# Editing a minibinder against a BON domain protein

The target is a BON domain-containing protein from Burkholderiaceae.

Target sequence: MAQPGEASGSSASTSVPEAASVPSQKAIRAADRKLVRKVSQALARTKGLNSTRLIVRARSGDITLLGSVTDAGQIPIAVDAAQRVDGVKSVRNEIRVDEQRL

Starting binder sequence: SLAEKILAREFYAAFKSMENTILSFDDIIAGLSSPKKADRGDDLLSKYLDKMNNRMQSFLASPGDSKYLALLRQDHRDLIREFAAILN

In silico complex, binder last:
């Protein structure tokens, strides 16, 4: 009956005991939604960055930036601005350069 | 291809528009005095954020397929309708 957990990684789906508080999926998603808002606002305030075509995705504090910018130099600007937002664990860049205007 | 580039621009614009709607609804939820309506609103926004992220994943896997843009636009309309029902 007892679950052996001696050493190896827990790739065997071991249930978490009641000893630790685990945030619900609802709480995680709500926190991610607020993080998207904070990152989006930070991008909108960033000088030298046209954020009108940028998309922010958050999953458990991990940010993915998608969409496009018109100049490759804007990519590091966007990544840096997102990284500075409180609550961001990581930033993944999936931004494309699209030289044509909207 | 040019058609794929045009479709991608439309998809990203629609995605951003829906994201802006969600942010606006978040502001409305923050001002609600009813904890029950605020909770229903939070659940609704989380549901549609999940749906739109899934549409993005599907679109990126099939960038020439225009059905994901149409589905995203329908999700956006559904979000607006369902949120209005919570407020009334």
């Amino acid at each position: 009956m007892a679950q052996p957990g001696e050493a190896s990684g827990s790739s065997a789906s071991t249930s978490v005991p009641e000893a630790a508080s685990v945030p619900s999926q609802k709480a995680i998603r709500a926190a991610d939604r607020k993080l998207v808002r904070k990152v989006s606002q930070a991008l909108a305030r960033t000088k030298g960055l046209n954020s009108t075509r940028l998309i922010v995705r958050a999953r458990s504090g991990d940010i993915t930036l998608l969409g496009s910018v018109t100049d490759a130099g804007q990519i590091p600007i966007a990544v840096d601005a997102a990284q500075r937002v409180d609550g961001v664990k990581s930033v993944r860049n999936e931004i494309r350069v699209d030289e044509q205007r909207l | 291809s040019l058609a794929e580039k045009i479709l991608a621009r439309e998809f990203y614009a629609a995605f951003k528009s829906m994201e802006n709607t969600i942010l606006s609804f978040d502001d409305i939820i923050a001002g609600l005095s009813s904890p029950k309506k605020a909770d229903r609103g939070d659940d609704l926004l989380s549901k549609y954020l999940d749906k739109m992220n899934n549409r993005m994943q599907s679109f990126l896997a099939s960038p020439g397929d225009s059905k994901y843009l149409a589905l995203l636009r329908q999700d956006h309309r559904d979000l607006i309708r369902e949120f209005a029902a919570i407020l009334n």

All structures and binding effects described here are computed predictions, not measurements.

## Trial 1: Gln57→Asp

Does Gln57→Asp, in the binder's second helix, weaken or strengthen binding?

Prediction: It strengthens binding.

Gln57 only grazes the target's Arg57, whereas aspartate forms salt bridges with Arg57 and Arg59 on a target strand. A negative charge likely suits this positive patch. The variant becomes the template, the best design so far, on which the next edit is made.

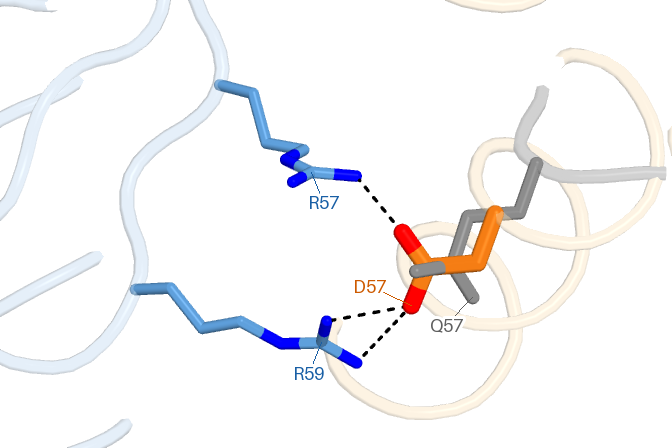
Gln57→Asp beside target Arg57 and Arg59, with the old side chain gray, the new one orange and target residues blue. In every panel, a dashed line is a polar contact in that particular model; only those that persist from model to model count as bonds in the text.

## Trial 2: Asp26→Gln

Is Asp26→Gln, in the binder's first helix, an edit I'd regret ordering?

Prediction: Not really; binding is about the same.

Glutamine still rests against the target's Arg33, with a hydrogen bond replacing aspartate's salt bridge. A neutral polar group seems adequate here, but the template keeps Asp26.

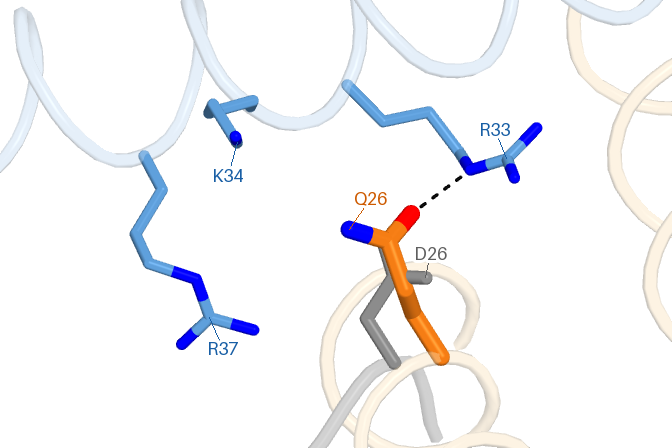
Asp26→Gln with target Arg33, Lys34 and Arg37.

## Trial 3: Asp26→Glu

Would the Asp26→Glu variant bind less well than the template?

Prediction: Yes, less well.

Both acids lie against the target's Arg33 and form a salt bridge with it, so the contacts don't explain the loss. Nor does length alone, since the similarly sized glutamine is tolerated. Asp26 stays.

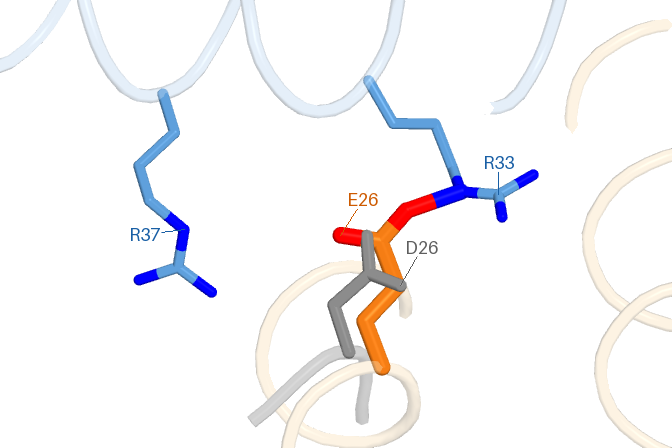
Asp26→Glu with target Arg33 and Arg37.

## Trial 4: Arg9→Lys

Does Arg9→Lys, in the first helix, weaken or strengthen binding?

Prediction: Neither; it holds steady.

Arginine touches the target's Arg53 and Leu102, while lysine hydrogen-bonds to the Leu102 backbone. Either way, a positive charge sits close to Arg53, so any repulsion probably persists. The template keeps Arg9.

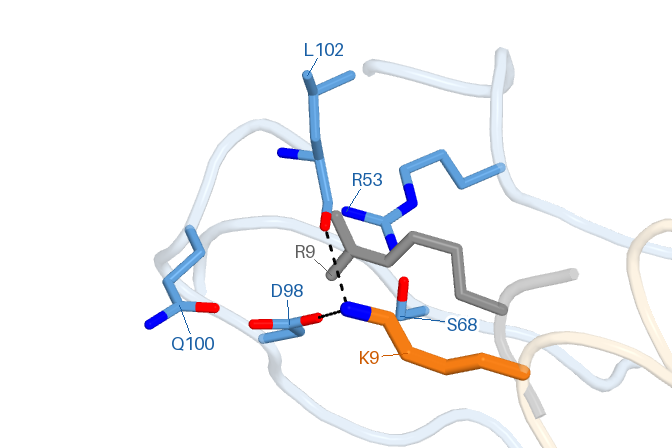
Arg9→Lys with target residues including Arg53, Asp98 and Leu102.

## Trial 5: Tyr12→Phe

Would I regret ordering Tyr12→Phe, in the first helix?

Prediction: Not really; binding is essentially unchanged.

Tyrosine sits against the target's Ile55, Leu66 and Gly67. Phenylalanine retains the Ile55 and Gly67 contacts, suggesting that the hydroxyl adds little on this nonpolar surface. Tyr12 stays.

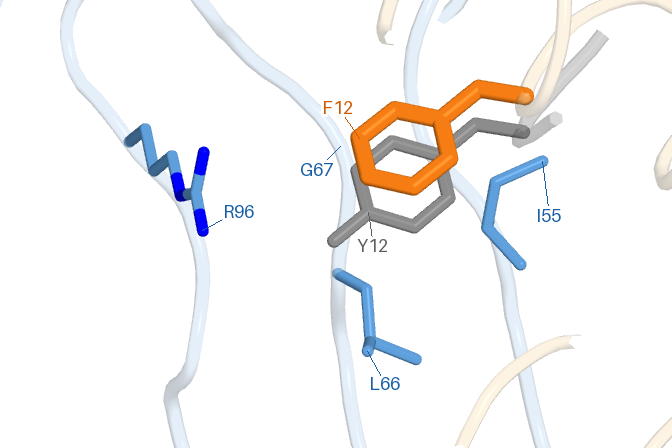
Tyr12→Phe with target Ile55, Leu66, Gly67 and Arg96.

## Trial 6: Asp50→Asn

Would Asp50→Asn, in the second helix, make the design bind less well?

Prediction: No, it would bind about as well.

The salt bridge to the target's Arg29 gives way to simple packing against that residue. The charge may be dispensable because water competes for surface ion pairs. The template retains Asp50.

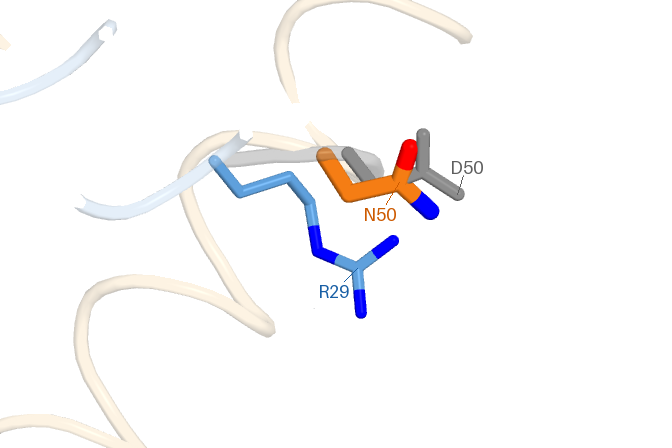
Asp50→Asn beside target Arg29.

## Trial 7: Glu19→Arg

Does Glu19→Arg, in the first helix, weaken or strengthen binding?

Prediction: It weakens binding.

Both side chains touch the target's Val36, and arginine adds a hydrogen bond to target Ser40. However, binder Lys16 loses its hydrogen bond to the backbone of target Ser51. That loss, or added positive charge facing an arginine-rich surface, may outweigh the gain. Glu19 stays.

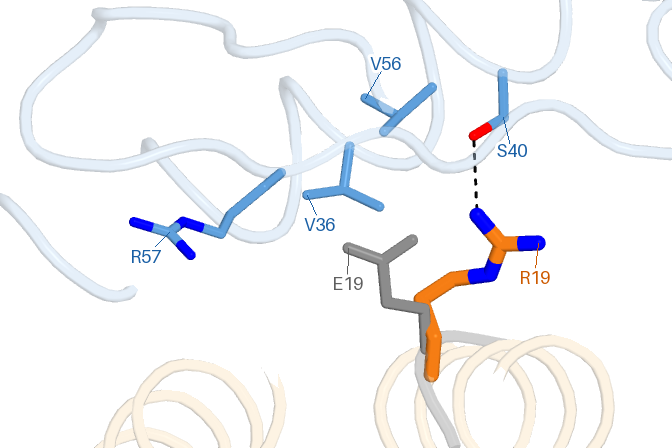
Glu19→Arg with target Val36, Ser40, Val56 and Arg57.

## Trial 8: Ala8→Arg

Is Ala8→Arg, in the first helix, something I'd regret ordering?

Prediction: No, it improves binding.

Alanine makes no lasting target contact, while arginine reaches Arg96 in a target loop and lies against it. Arginines can stack despite their like charges, so the added packing may outweigh the repulsion. Arg8 joins Asp57 in the template.

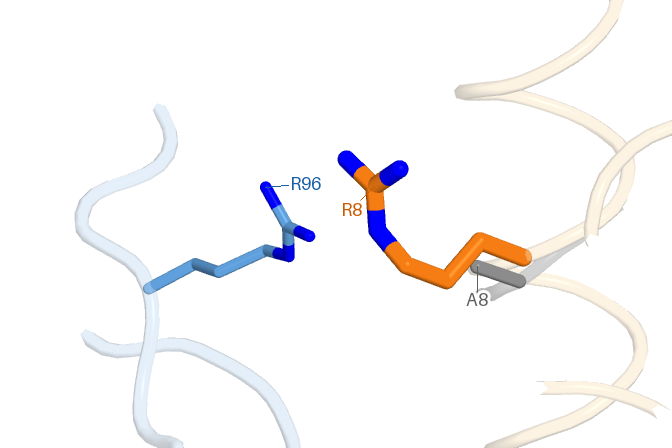
Ala8→Arg beside target Arg96.

## Trial 9: Ser46→Glu

Would a variant with Ser46→Glu, in the second helix, bind less well than the template?

Prediction: Yes, less well.

Serine nestles against the target's Arg29 and hydrogen-bonds to its Arg33. Glutamate touches target Lys26 and Arg29 but forms no salt bridge and loses the hydrogen bond, a plausible cost. Nearby, binder Leu49 gains packing with Arg33, while binder Asp50 loses packing with Arg29. Ser46 stays.

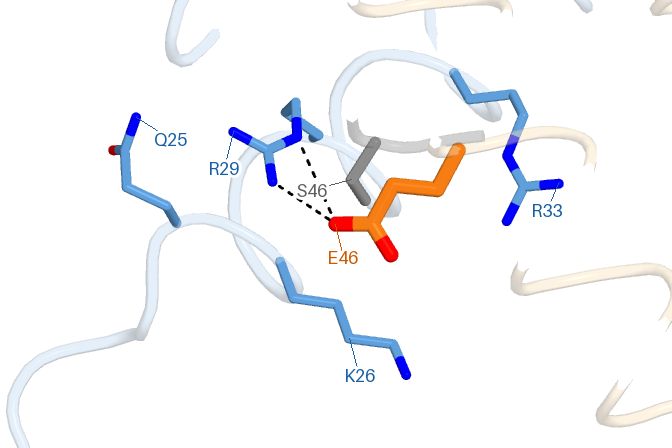
Ser46→Glu with target Gln25, Lys26, Arg29 and Arg33.

## Trial 10: Ser46→Tyr

Does Ser46→Tyr weaken or strengthen binding?

Prediction: It weakens binding.

Tyrosine keeps contact with target Arg29 but also loses the hydrogen bond to Arg33. Salt bridges reshuffle: binder Asp42 and Asp43 pair with Arg29 in place of binder Asp50, and Asp43 loses its bridge to target Lys26. Both replacements suggest that a small hydrogen-bonding residue fits best, and the template keeps Ser46.

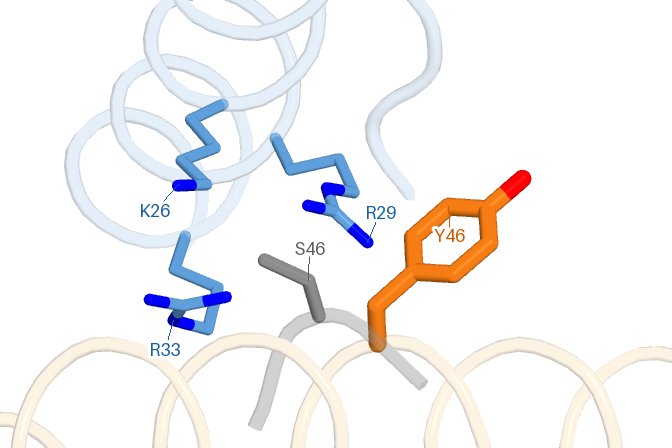
Ser46→Tyr with target Lys26, Arg29 and Arg33.

## Trial 11: Asp57→Thr

Would I regret ordering Asp57→Thr, in the second helix?

Prediction: Probably; binding gets far worse.

The salt bridges to the target's Arg57 and Arg59 vanish, and threonine merely brushes Arg57. Elsewhere, binder Arg9 pairs with target Asp98, and binder Lys16 loses contact with target Ile55. With glutamine and threonine both trailing aspartate, negative charge appears to be what matters. Asp57 stays.

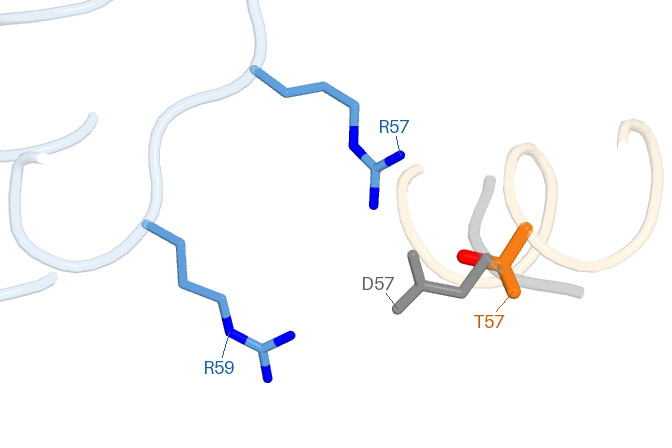
Asp57→Thr with target Arg57 and Arg59.

## Trial 12: Asp26→Trp

Would the Asp26→Trp variant bind less well than the template?

Prediction: Yes, far less well.

Tryptophan spreads over the target's Arg33, Lys34 and Arg37 but gives up the Arg33 salt bridge. Binder Leu23 loses its backbone hydrogen bond to Arg37, and binder Lys16 and Asp42 lose packing, though Leu49 gains some. Because neutral glutamine is tolerated, bulk is a likelier cause than lost charge. Asp26 stays.

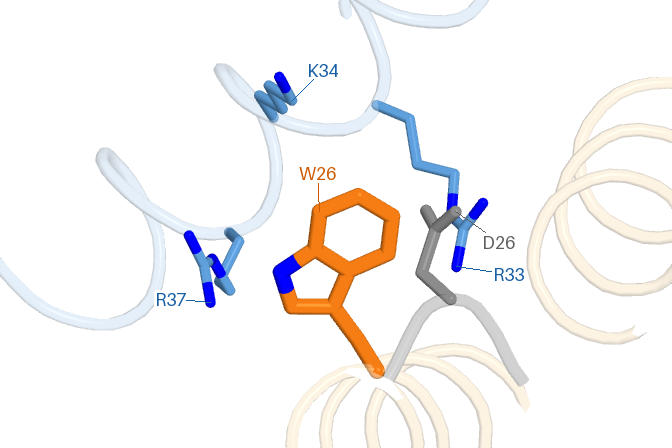
Asp26→Trp with target Arg33, Lys34 and Arg37.

## Trial 13: Leu2→Ile

Does Leu2→Ile, at the start of the first helix, weaken or strengthen binding?

Prediction: Neither; it's steady.

Neither side chain contacts the target consistently, which fits the outcome. A salt bridge appears between binder Arg9 and target Asp98 without evident benefit. The template keeps Leu2.

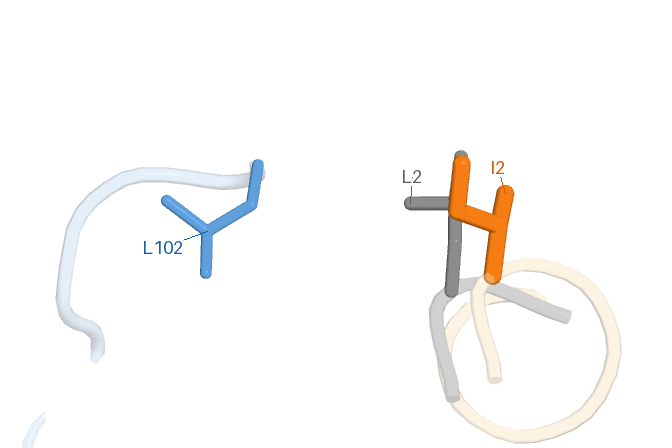
Leu2→Ile with target Leu102.

## Trial 14: Leu23→Trp

Is Leu23→Trp, in the first helix, an edit I'd regret ordering?

Prediction: Not really; binding hardly changes.

Tryptophan preserves the packing and backbone hydrogen bond with target Arg37 and also reaches Arg33 and Val36. Meanwhile binder Glu19, Asp26 and Asp42 lose packing, and binder Arg9, Leu49 and Met56 gain contacts. These changes may cancel out. Leu23 stays.

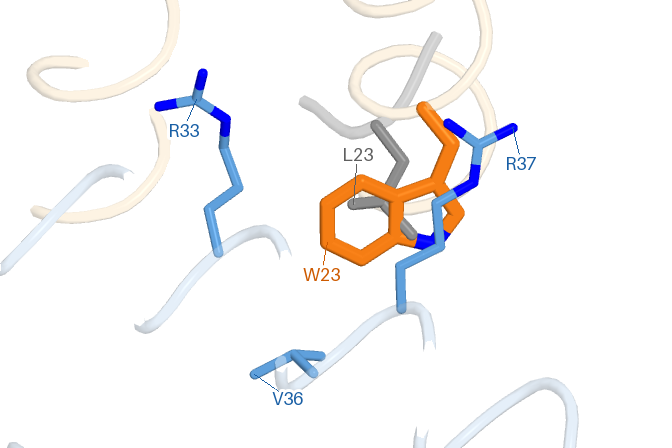
Leu23→Trp with target Arg33, Val36 and Arg37.

## Trial 15: Lys16→Ile

Would Lys16→Ile, in the first helix, make the design bind less well?

Prediction: Yes, less well.

Lysine lies along the target's Ile55 and hydrogen-bonds to the target backbone at Ser51, Thr52 and Leu54. Isoleucine touches target Arg53 and Ile55, but its side chain cannot donate hydrogen bonds, which probably explains the drop. Binder Asp42 also loses packing with target Lys26. Lys16 stays.

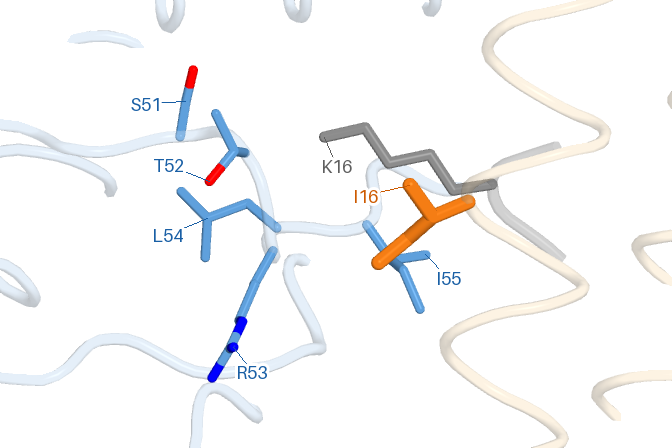
Lys16→Ile with target Ser51 through Ile55.

## Trial 16: Leu49→Trp

Does Leu49→Trp, in the second helix, weaken or strengthen binding?

Prediction: It strengthens binding greatly.

Leucine only skims Arg29, Asp32 and Arg33 on the target's helix. Tryptophan settles against these and Val36, and binder Leu23 gains contact with Arg33. The broad ring likely fills space that leucine leaves open, and aromatic faces generally pair well with arginine. Trp49 enters the template.

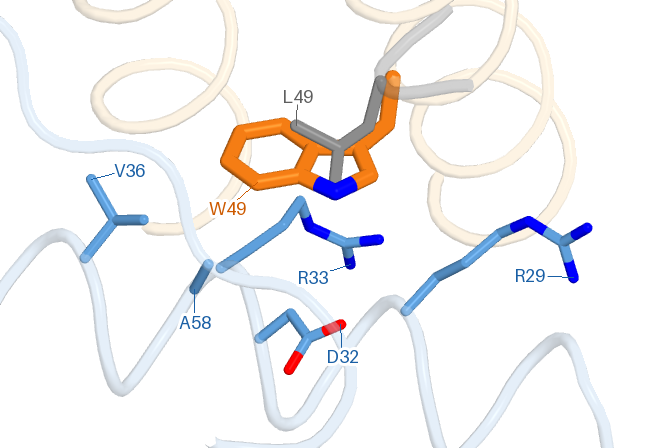
Leu49→Trp with target Arg29, Asp32, Arg33, Val36 and Ala58.

## What this target wants from a binder

The best design overall carries Gln57→Asp, Ala8→Arg and Leu49→Trp, and is predicted to bind far better than the start.

Final binder sequence: SLAEKILRREFYAAFKSMENTILSFDDIIAGLSSPKKADRGDDLLSKYWDKMNNRMDSFLASPGDSKYLALLRQDHRDLIREFAAILN

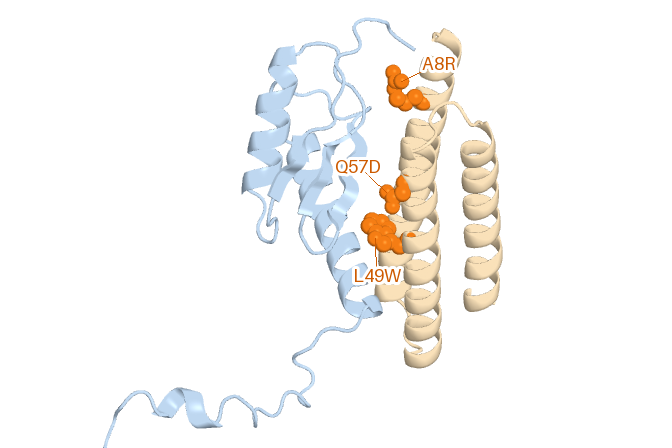
The final complex, with the target pale blue, the binder pale orange and side chains that differ from the start as orange spheres.

Against this arginine-rich surface, the predictions favor an aspartate at binder position 57 facing target Arg57 and Arg59, a broad aromatic ring at 49 against the target's helix, and an arginine at 8 reaching target Arg96. They also favor keeping the binder's Lys16 for hydrogen bonds to the target backbone, and its small Ser46 and Asp26 beside target Arg33.

Binder positions 2, 9, 12 and 50 tolerate the conservative swaps tried, while 23 accepts tryptophan and 26 accepts glutamine. The predictions argue against a neutral residue at 57, a nonpolar one at 16, arginine at 19, and large rings at 26 or 46. Even an acid needs the right placement: despite the positive charges nearby, glutamate at 26 or 46 lowers predicted binding.